The starting design was an antibody Fv modelled against an archaeal translation elongation factor-like protein, possibly a single domain of it. It lay across the target's strands and adjoining loops, held by heavy-chain CDR-H2 and CDR-H3 and light-chain CDR-L1 and CDR-L3.

Target sequence: MSGEAVGRVFAYFKNVNVAAVELVAPLSVGDRIRITGATTDIEMTVDSMEIDRVPIESATAGQSVGLLVPERVRTNDQVSMA

Starting design: VH: QVQLVQSGAEVKKPGSSVKVSCKASGGLSSNSVISWVRQAPGQGLEWMGWIYPGDGTTNYAQKFQGRVIITADESSNTAYMELNSLKSEDTAVYYCAKAIDEGGASLFFYFILALDIWGQGTMVTVSS VL: DIVLTQTPLSLPVSLGDQASISCRSSQSHVRINGDSDLHWYLQKPGQSPKLLIYKASNRFSGVPDRFSGSGSGTDFTLKISRVEAEDLGVYFCSQGSPTFQLTFGAGTKLELK

Folding the sequences together gives this model.
Amino acid sequence: MSGEAVGRVFAYFKNVNVAAVELVAPLSVGDRIRITGATTDIEMTVDSMEIDRVPIESATAGQSVGLLVPERVRTNDQVSMA
Amino acid sequence: QVQLVQSGAEVKKPGSSVKVSCKASGGLSSNSVISWVRQAPGQGLEWMGWIYPGDGTTNYAQKFQGRVIITADESSNTAYMELNSLKSEDTAVYYCAKAIDEGGASLFFYFILALDIWGQGTMVTVSS
Amino acid sequence: DIVLTQTPLSLPVSLGDQASISCRSSQSHVRINGDSDLHWYLQKPGQSPKLLIYKASNRFSGVPDRFSGSGSGTDFTLKISRVEAEDLGVYFCSQGSPTFQLTFGAGTKLELK
Repeated sequence: MSGEAVGRVFAYFKNVNVAAVELVAPLSVGDRIRITGATTDIEMTVDSMEIDRVPIESATAGQSVGLLVPERVRTNDQVSMA
Repeated sequence: QVQLVQSGAEVKKPGSSVKVSCKASGGLSSNSVISWVRQAPGQGLEWMGWIYPGDGTTNYAQKFQGRVIITADESSNTAYMELNSLKSEDTAVYYCAKAIDEGGASLFFYFILALDIWGQGTMVTVSS
Repeated sequence: DIVLTQTPLSLPVSLGDQASISCRSSQSHVRINGDSDLHWYLQKPGQSPKLLIYKASNRFSGVPDRFSGSGSGTDFTLKISRVEAEDLGVYFCSQGSPTFQLTFGAGTKLELK
């Protein structure tokens, strides 16, 4: 279980299945991540990312990104590299 | 044109809770973001949290996490703010306010948190 | 947490003066499209706050052109070219954070000498 910390979910938008994540480490489209919390344990590929409604290929610590997720996640769920 | 009309003034005892309503005349769109902001007498503005009524997503200021619950009822175009475990320092005017809607786009991550429409305010007095 | 420092806290003026109010942020927040998430409000006595300027420099609808906002990064200024009686009150800046948190400055009271 190697996942270096990537970020934390601070919002989830259910109508579009998008998690808002504040990053503490770099993240790129194509990365494998794991999202874990009290009710969450999913592993996924980052298929797309957006900042401020702009599609991006990579992001850095301190940025907040929108990630399309396969199912509901919750505020404070941990995001790590898979 | 949207107007925000809030419930009336309340007098509460320490340890109790208050729930303030904020009705959006002209409709509370699913893209609206409603913030709650308070102002103690003679003091500045303090943001408490917001709700995105389209899916019920909330974001709270850390100071109020665990004590504030913000909800919305789309069928009645009304947002609510409940503050629990009241203390005398919670005496304030509580405002609801709508974030400016610069519209468009396919995603919901471009929130401009400029508050363009404000309710009239609700005075909550907490005294023993 | 972002801290907004407004100066001065009290600004005595005569009608017709130019007024300048500063807002300094402890943390820059510039959106990917270049927009600053920094906004200005006026609260007149006994009233709710009203939006004046959003995204540092955009006048909100109905706001007279004697109000202008400028700045970027962490340093922002609101200017009033010729103060009128209806401009008196408390001016607040606010800033949104990357996690959609909102912070207000402590306010600047514009008042007659």

All structures and effects on binding described here came from structure prediction and are presumably sensible estimates, but none was measured. Residues are numbered sequentially along each chain, not by an antibody scheme.

Target F13 was surrounded by heavy-chain Y52, D55, T57, F109 and F111, while target F10 lay against light-chain T99 and F100. On the target loop from I51 to V54, light-chain R31 formed a salt bridge with D52, beside light-chain I32 and heavy-chain Y110. Each round mutated the best design so far, called the reference, and was compared with it.

Round 1 tried heavy-chain Y110T in CDR-H3, where the tyrosine rested against target D52 and R53. Predicted binding was essentially unchanged, and the starting design remained the reference. Threonine reached both residues, although heavy-chain F111 lost contact with target F13. The large ring seemed dispensable beside this charged loop.

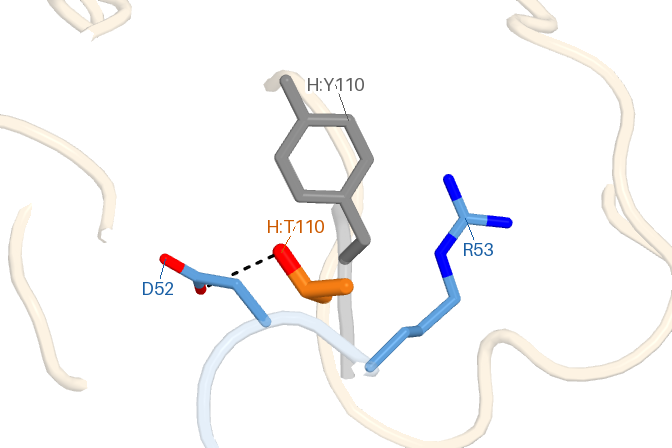
Heavy-chain Y110T beside target D52 and R53, with the old side chain gray, the new one orange and target residues blue. These views use one predicted model apiece and draw its polar contacts as dashes; some don't hold up in repeat predictions, and the text doesn't count them.

Round 2 replaced the same tyrosine, the neighbor of target D52 and R53, with a larger ring through heavy-chain Y110W. This was neither a better nor a poorer predicted binder, and it was not kept. Tryptophan held the same contacts, heavy-chain D55 gained a backbone hydrogen bond to target K14, and heavy-chain F111 again left target F13. Size appeared to matter little at position 110.

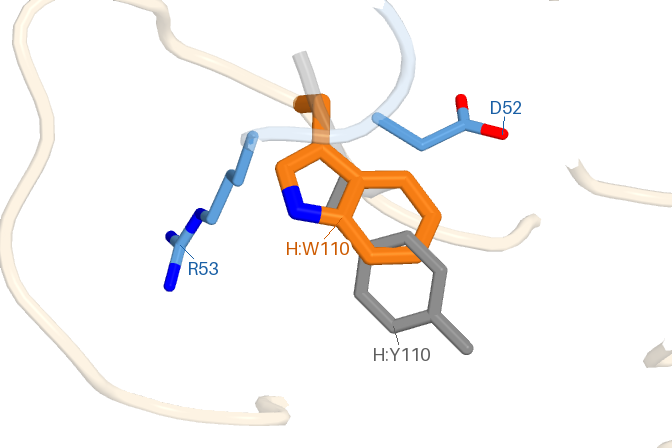
Heavy-chain Y110W with target D52 and R53.

Round 3 combined heavy-chain A105P in CDR-H3 with light-chain F100L in CDR-L3. The alanine had only grazed target R53, and the phenylalanine had lain against target F10. The pair was predicted to strengthen binding and entered the reference. Proline brushed target V16, leucine kept the F10 contact, and heavy-chain L107 and F109 newly reached target L68 and F10, respectively. Proline restricts the backbone and may have settled CDR-H3, or the smaller leucine may have made room around F10; their contributions could not be separated.

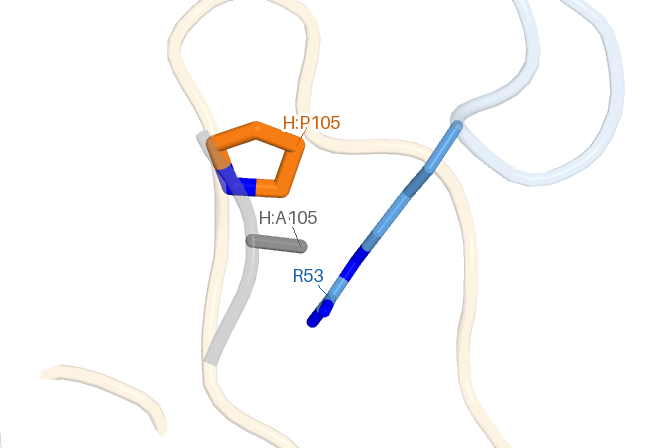
Heavy-chain A105P with target R53, the old binder superposed on the new pose.

Round 4 introduced heavy-chain T57F and G104S. T57, in CDR-H2, had hydrogen-bonded to the backbone of target Y12 and leaned on F13, whereas G104, in CDR-H3, had scarcely met target R53. The result was a far poorer predicted binder and was discarded. It could not be placed reliably on the target, so no new contacts could be read. Phenylalanine lacks threonine's hydroxyl and may have crowded the edge of the target strand, though losing a flexible glycine could also have disturbed CDR-H3.

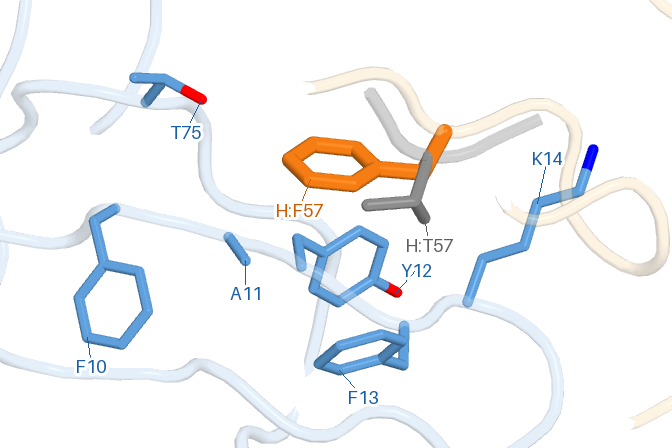
Heavy-chain T57F with target F10, A11, Y12, F13, K14 and T75.

In round 5, heavy-chain N59I was paired with heavy-chain E102D. N59, in CDR-H2, had made only glancing contact with target F10, and E102, in CDR-H3, had a backbone hydrogen bond to target R53. This variant was a better predicted binder and became the reference. Isoleucine settled against target F10 and A11, while aspartate made no lasting contact. The contacts that heavy-chain L107 and F109 had gained in round 3 disappeared. Covering a nonpolar patch with a nonpolar side chain was a plausible source of the gain, but N59I was not tested alone.

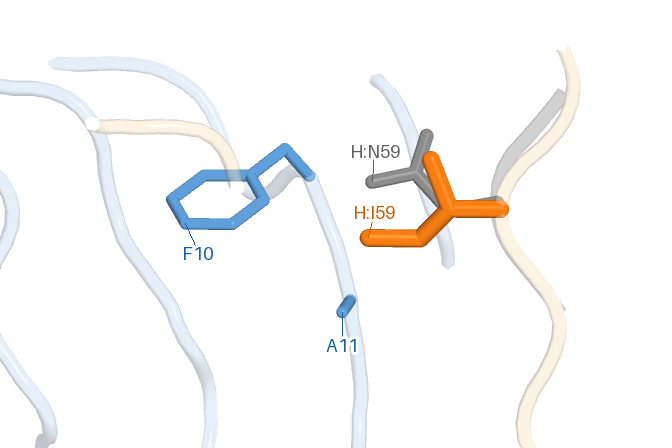
Heavy-chain N59I next to target F10 and A11.

Round 6 placed two arginines, heavy-chain I59R and F108R. I59 had covered target F10 and A11, and F108, in CDR-H3, now lay against target V18 and E50. Together they were predicted to weaken binding, so neither was retained. Heavy-chain R59 touched F10 but no longer A11, while R108 kept both neighbors and formed a salt bridge with E50. That bridge may not have repaid the cost of putting charged groups against partly nonpolar surfaces.

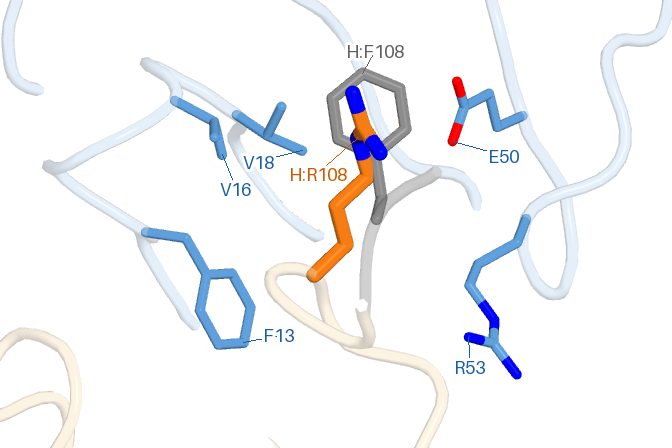
Heavy-chain F108R among target F13, V16, V18, E50 and R53.

Round 7 tested heavy-chain D55S in CDR-H2. The aspartate had touched target F13, K14 and N15 and hydrogen-bonded to the K14 backbone. The mutation left predicted binding about level and was not adopted. Serine touched only F13, and heavy-chain G54 lost its backbone hydrogen bond to N15. These polar contacts perhaps contributed little overall, since water can satisfy the same groups on an exposed loop.

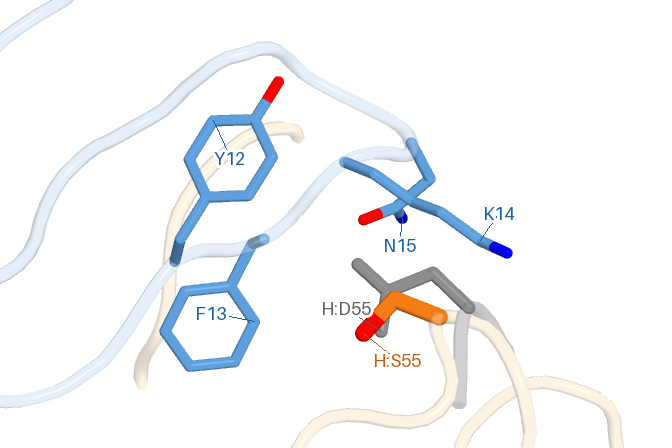
Heavy-chain D55S with target Y12, F13, K14 and N15.

Round 8 made heavy-chain F109V in CDR-H3, where the ring had spanned target F13, A20, V65 and G66. No appreciable change in binding was predicted, and the reference stood. Valine contacted only target S64. The contacts did not explain why so much could be given up so cheaply.

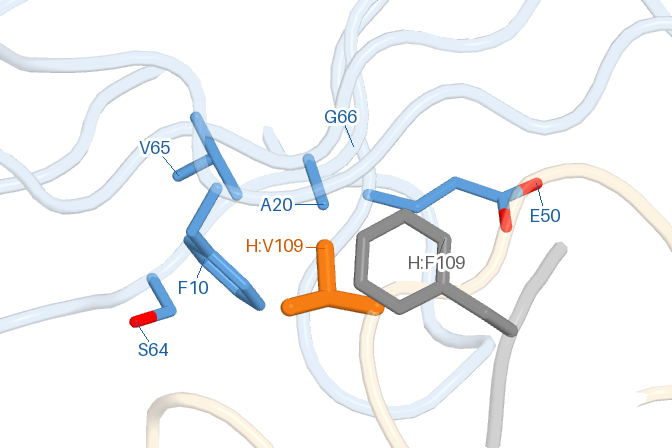
Heavy-chain F109V with target F10, A20, E50, S64, V65 and G66, the old binder overlaid on the new pose.

Round 9 joined heavy-chain Y52L, in CDR-H2, with heavy-chain F109Q. Both original rings had touched target F13, and F109 had also covered A20, V65 and G66. The variant was a comparable predicted binder and was set aside. Leucine stayed against F13, glutamine found no steady partner, and heavy-chain D55 gained a hydrogen bond to the target N15 backbone. An aliphatic side chain apparently sufficed at position 52, unless the changes offset each other.

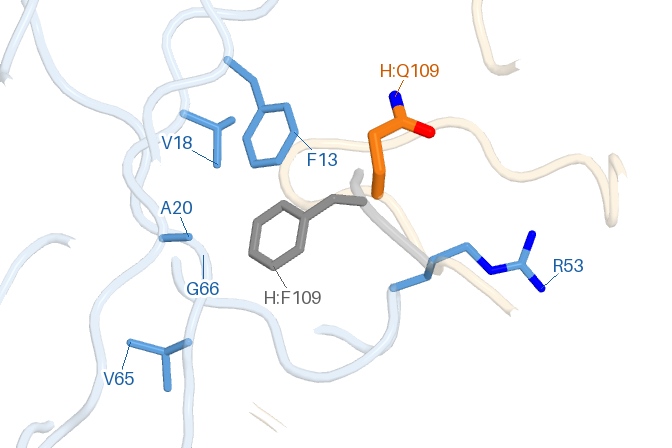
Heavy-chain F109Q with target F13, V18, A20, R53, V65 and G66.

Round 10 tried heavy-chain F109I, again replacing the ring that lay across target F13, A20, V65 and G66. Predicted binding held steady, and phenylalanine stayed in the reference. Isoleucine retained only the F13 contact. Taken with valine and glutamine, this suggested that position 109 mattered less than its broad footprint implied.

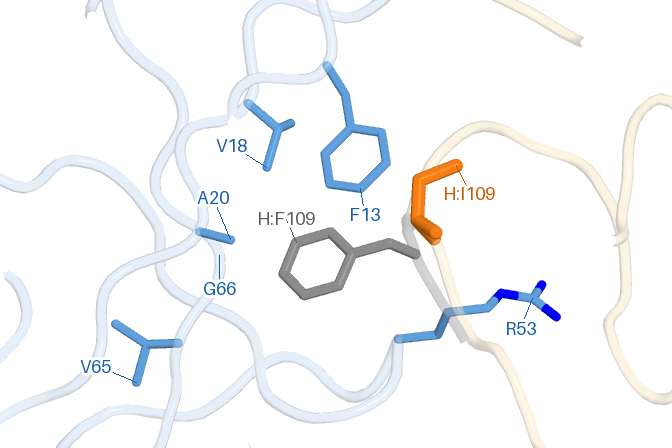
Heavy-chain F109I with target F13, V18, A20, R53, V65 and G66.

Round 11 brought together heavy-chain D55T and S106D. D55 had sat along target F13 to N15, bonded to the K14 backbone, and S106, in CDR-H3, had lightly touched target R53. The combination made a poorer predicted binder and was dropped. Threonine kept K14 and N15 but lost F13 and the hydrogen bond. The new aspartate only skimmed target V16 and R53, and heavy-chain F109 gained target F10 and S64. Since serine had shed the same hydrogen bond harmlessly, threonine's branching or an unpaired charge at position 106 seemed a likelier cause.

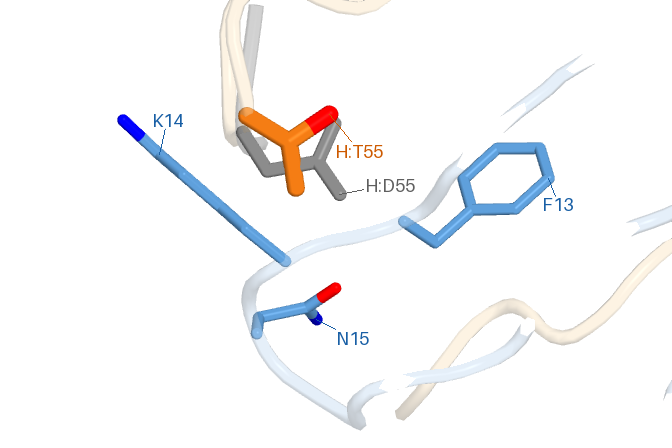
Heavy-chain D55T beside target F13, K14 and N15.

Round 12 combined heavy-chain F111Q with light-chain T99W. F111, in CDR-H3, had rested on target F13, and T99, in CDR-L3, on target F10 and E22. These mutations were predicted to weaken binding greatly and were rejected. Glutamine made no stable contact, and heavy-chain F108 lost target E50. Tryptophan kept both of threonine's neighbors and added a hydrogen bond to E22. Losing a hydrophobic side chain from CDR-H3 or forcing bulk into CDR-L3 could each have outweighed that bond.

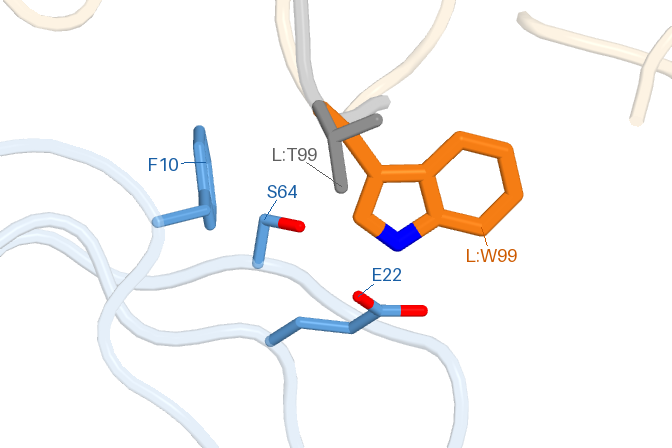
Light-chain T99W with target F10, E22 and S64.

Round 13 changed adjacent residues with heavy-chain Y110R and F111L. The tyrosine had contacted target D52 and R53, and the phenylalanine target F13. The outcome was a poorer predicted binder, leaving the reference as it was. Arginine touched only R53, a like charge, and leucine had no steady contact. Heavy-chain F108 also lost target E50, and F109 lost target F13. Charge repulsion may have contributed, or the ring at 111 may have supported the loop's shape. Its F13 contact alone was an unlikely explanation, having vanished without penalty in rounds 1 and 2.

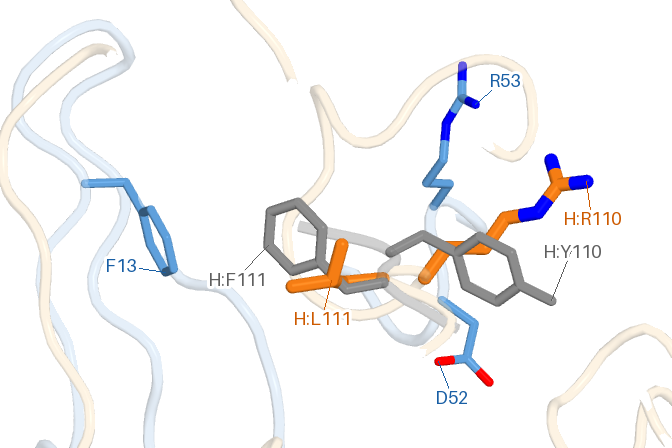
Heavy-chain Y110R and F111L with target F13, D52 and R53.

Round 14 paired heavy-chain T57Y with light-chain L100F, which restored the starting residue. T57 had bonded to the target Y12 backbone and touched F13, while L100 had contacted target F10. A much poorer predicted binder resulted, and it was not kept. No dependable binding arrangement emerged. Because light-chain F100 had been compatible with a defined pose earlier, suspicion fell on position 57. As in round 4, a ring may not have fitted where threonine approached the target backbone, though neither round isolated that change.

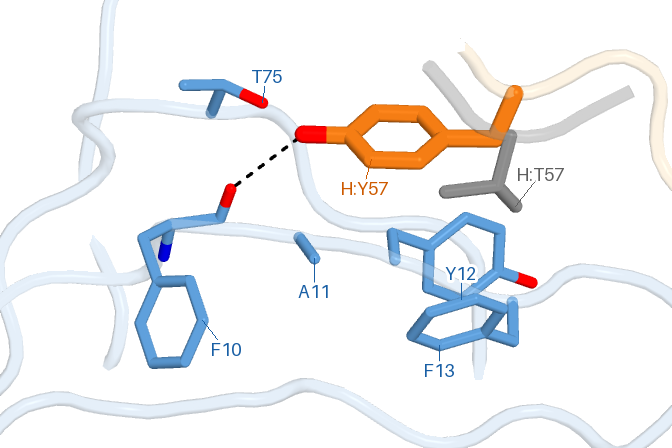
Heavy-chain T57Y with target F10, A11, Y12, F13 and T75.

Round 15 tested heavy-chain F109Y with light-chain I32D. F109 had covered target F13, A20, V65 and G66. I32, in CDR-L1, had nestled against target I51, D52 and V54, with a backbone hydrogen bond to D52. Binding was predicted to weaken, and both mutations were dropped. Tyrosine touched target F10, F13, A20 and V65 and hydrogen-bonded to the S64 backbone. Aspartate kept I51 and the backbone bond but lost the other close contacts. Given the tolerance of position 109, the likelier problem was an acid placed beside nonpolar residues and the negatively charged D52.

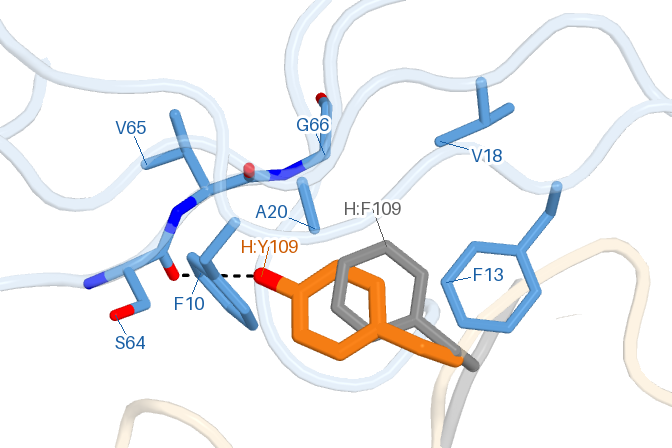
Heavy-chain F109Y with target F10, F13, V18, A20, S64, V65 and G66.

Round 16 introduced heavy-chain F108Y and light-chain H29F. F108 had touched target V18 and E50, whereas H29, in CDR-L1, had no persistent target contact. This design was a poorer predicted binder and did not replace the reference. Tyrosine lay against E50 with a backbone hydrogen bond but lost V18, and the new phenylalanine stayed clear of the target. Heavy-chain D102 gained a salt bridge with target R53, while light-chain I32 lost target V54. CDR-L1 may have shifted, but this round alone could not assign the loss.

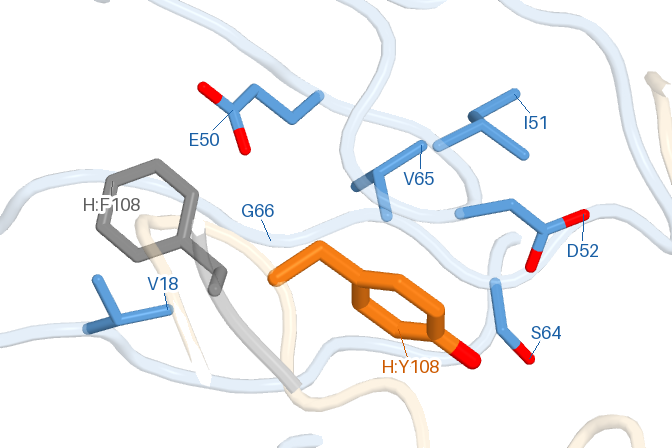
Heavy-chain F108Y with target V18, E50, I51, D52, S64, V65 and G66.

Round 17 enlarged the ring that touched target F13 through heavy-chain F111W. The variant was a similar predicted binder and was not carried forward. Tryptophan preserved the F13 contact and added nothing. Alongside the glutamine and leucine variants, this was consistent with a preference for an aromatic residue, without any reward for extra size.

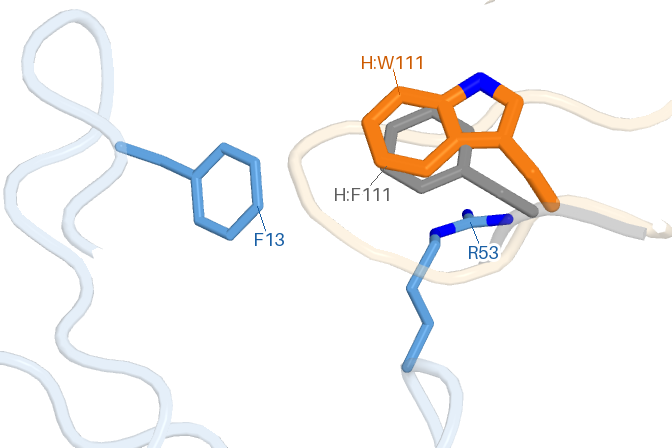
Heavy-chain F111W with target F13 and R53.

Round 18 made heavy-chain F108Y alone, replacing the ring that lay on target V18 and E50. It was predicted to strengthen binding and became the reference. Tyrosine contacted target F13, V16, V18, E50 and R53 and hydrogen-bonded to E50, while heavy-chain F109 gained target F10 and S64. A nonpolar ring with a polar tip probably suited this boundary between hydrophobic and charged residues. The comparison also implicated light-chain H29F in the loss in round 16, at least in combination with this tyrosine.

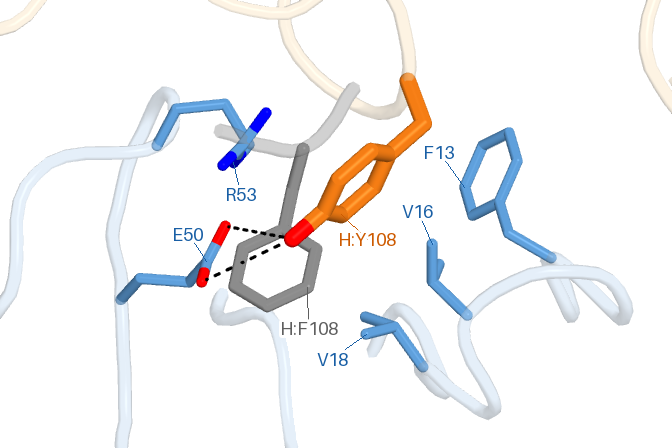
Heavy-chain F108Y with target F13, V16, V18, E50 and R53, the old binder superposed on the new pose.

The round 18 design was the best overall and a far better predicted binder than the start, although its modelled interface was only moderately certain. It carried heavy-chain N59I, E102D, A105P and F108Y, together with light-chain F100L.

Final design: VH: QVQLVQSGAEVKKPGSSVKVSCKASGGLSSNSVISWVRQAPGQGLEWMGWIYPGDGTTIYAQKFQGRVIITADESSNTAYMELNSLKSEDTAVYYCAKAIDDGGPSLYFYFILALDIWGQGTMVTVSS VL: DIVLTQTPLSLPVSLGDQASISCRSSQSHVRINGDSDLHWYLQKPGQSPKLLIYKASNRFSGVPDRFSGSGSGTDFTLKISRVEAEDLGVYFCSQGSPTLQLTFGAGTKLELK

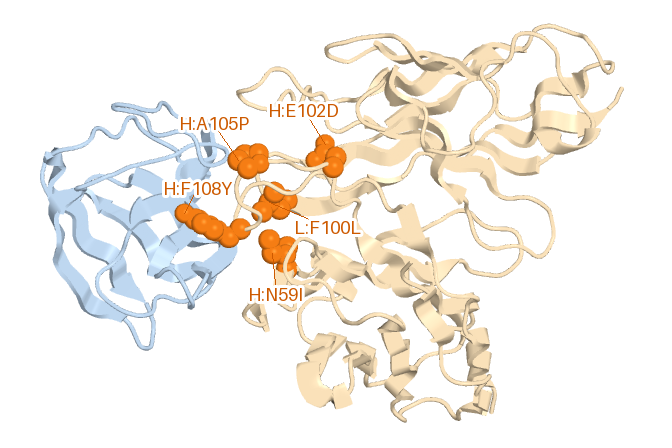
The final complex, with the target pale blue, the binder pale orange and side chains that differ from the start as orange spheres.

Overall, the predictions favored nonpolar cover for target F10 and F13, with polar groups matched to the surrounding backbone and acids. The best-supported choice was tyrosine at heavy-chain 108, bridging target F13, V16 and V18 to E50. Around target F10, the favored designs had isoleucine at heavy-chain 59 and leucine at light-chain 100, each gained alongside a CDR-H3 mutation. Near target F13, the predictions favored a small hydrogen-bonding threonine at heavy-chain 57 and an aromatic at heavy-chain 111. The target's I51 to V54 loop appeared to suit a hydrophobic residue at light-chain 32, beside the untested salt bridge from light-chain R31 to target D52. Heavy-chain 52, 55, 109 and 110 each accepted some substitutions without predicted gain.

The changes to avoid, on evidence from paired mutations, were rings at heavy-chain 57, loss of the ring at heavy-chain 111, tryptophan at light-chain 99 and phenylalanine at light-chain 29. Variants with new charges at heavy-chain 59, 106, 108 or 110, or at light-chain 32, were also poorer predicted binders, even when they gained a salt bridge or hydrogen bond.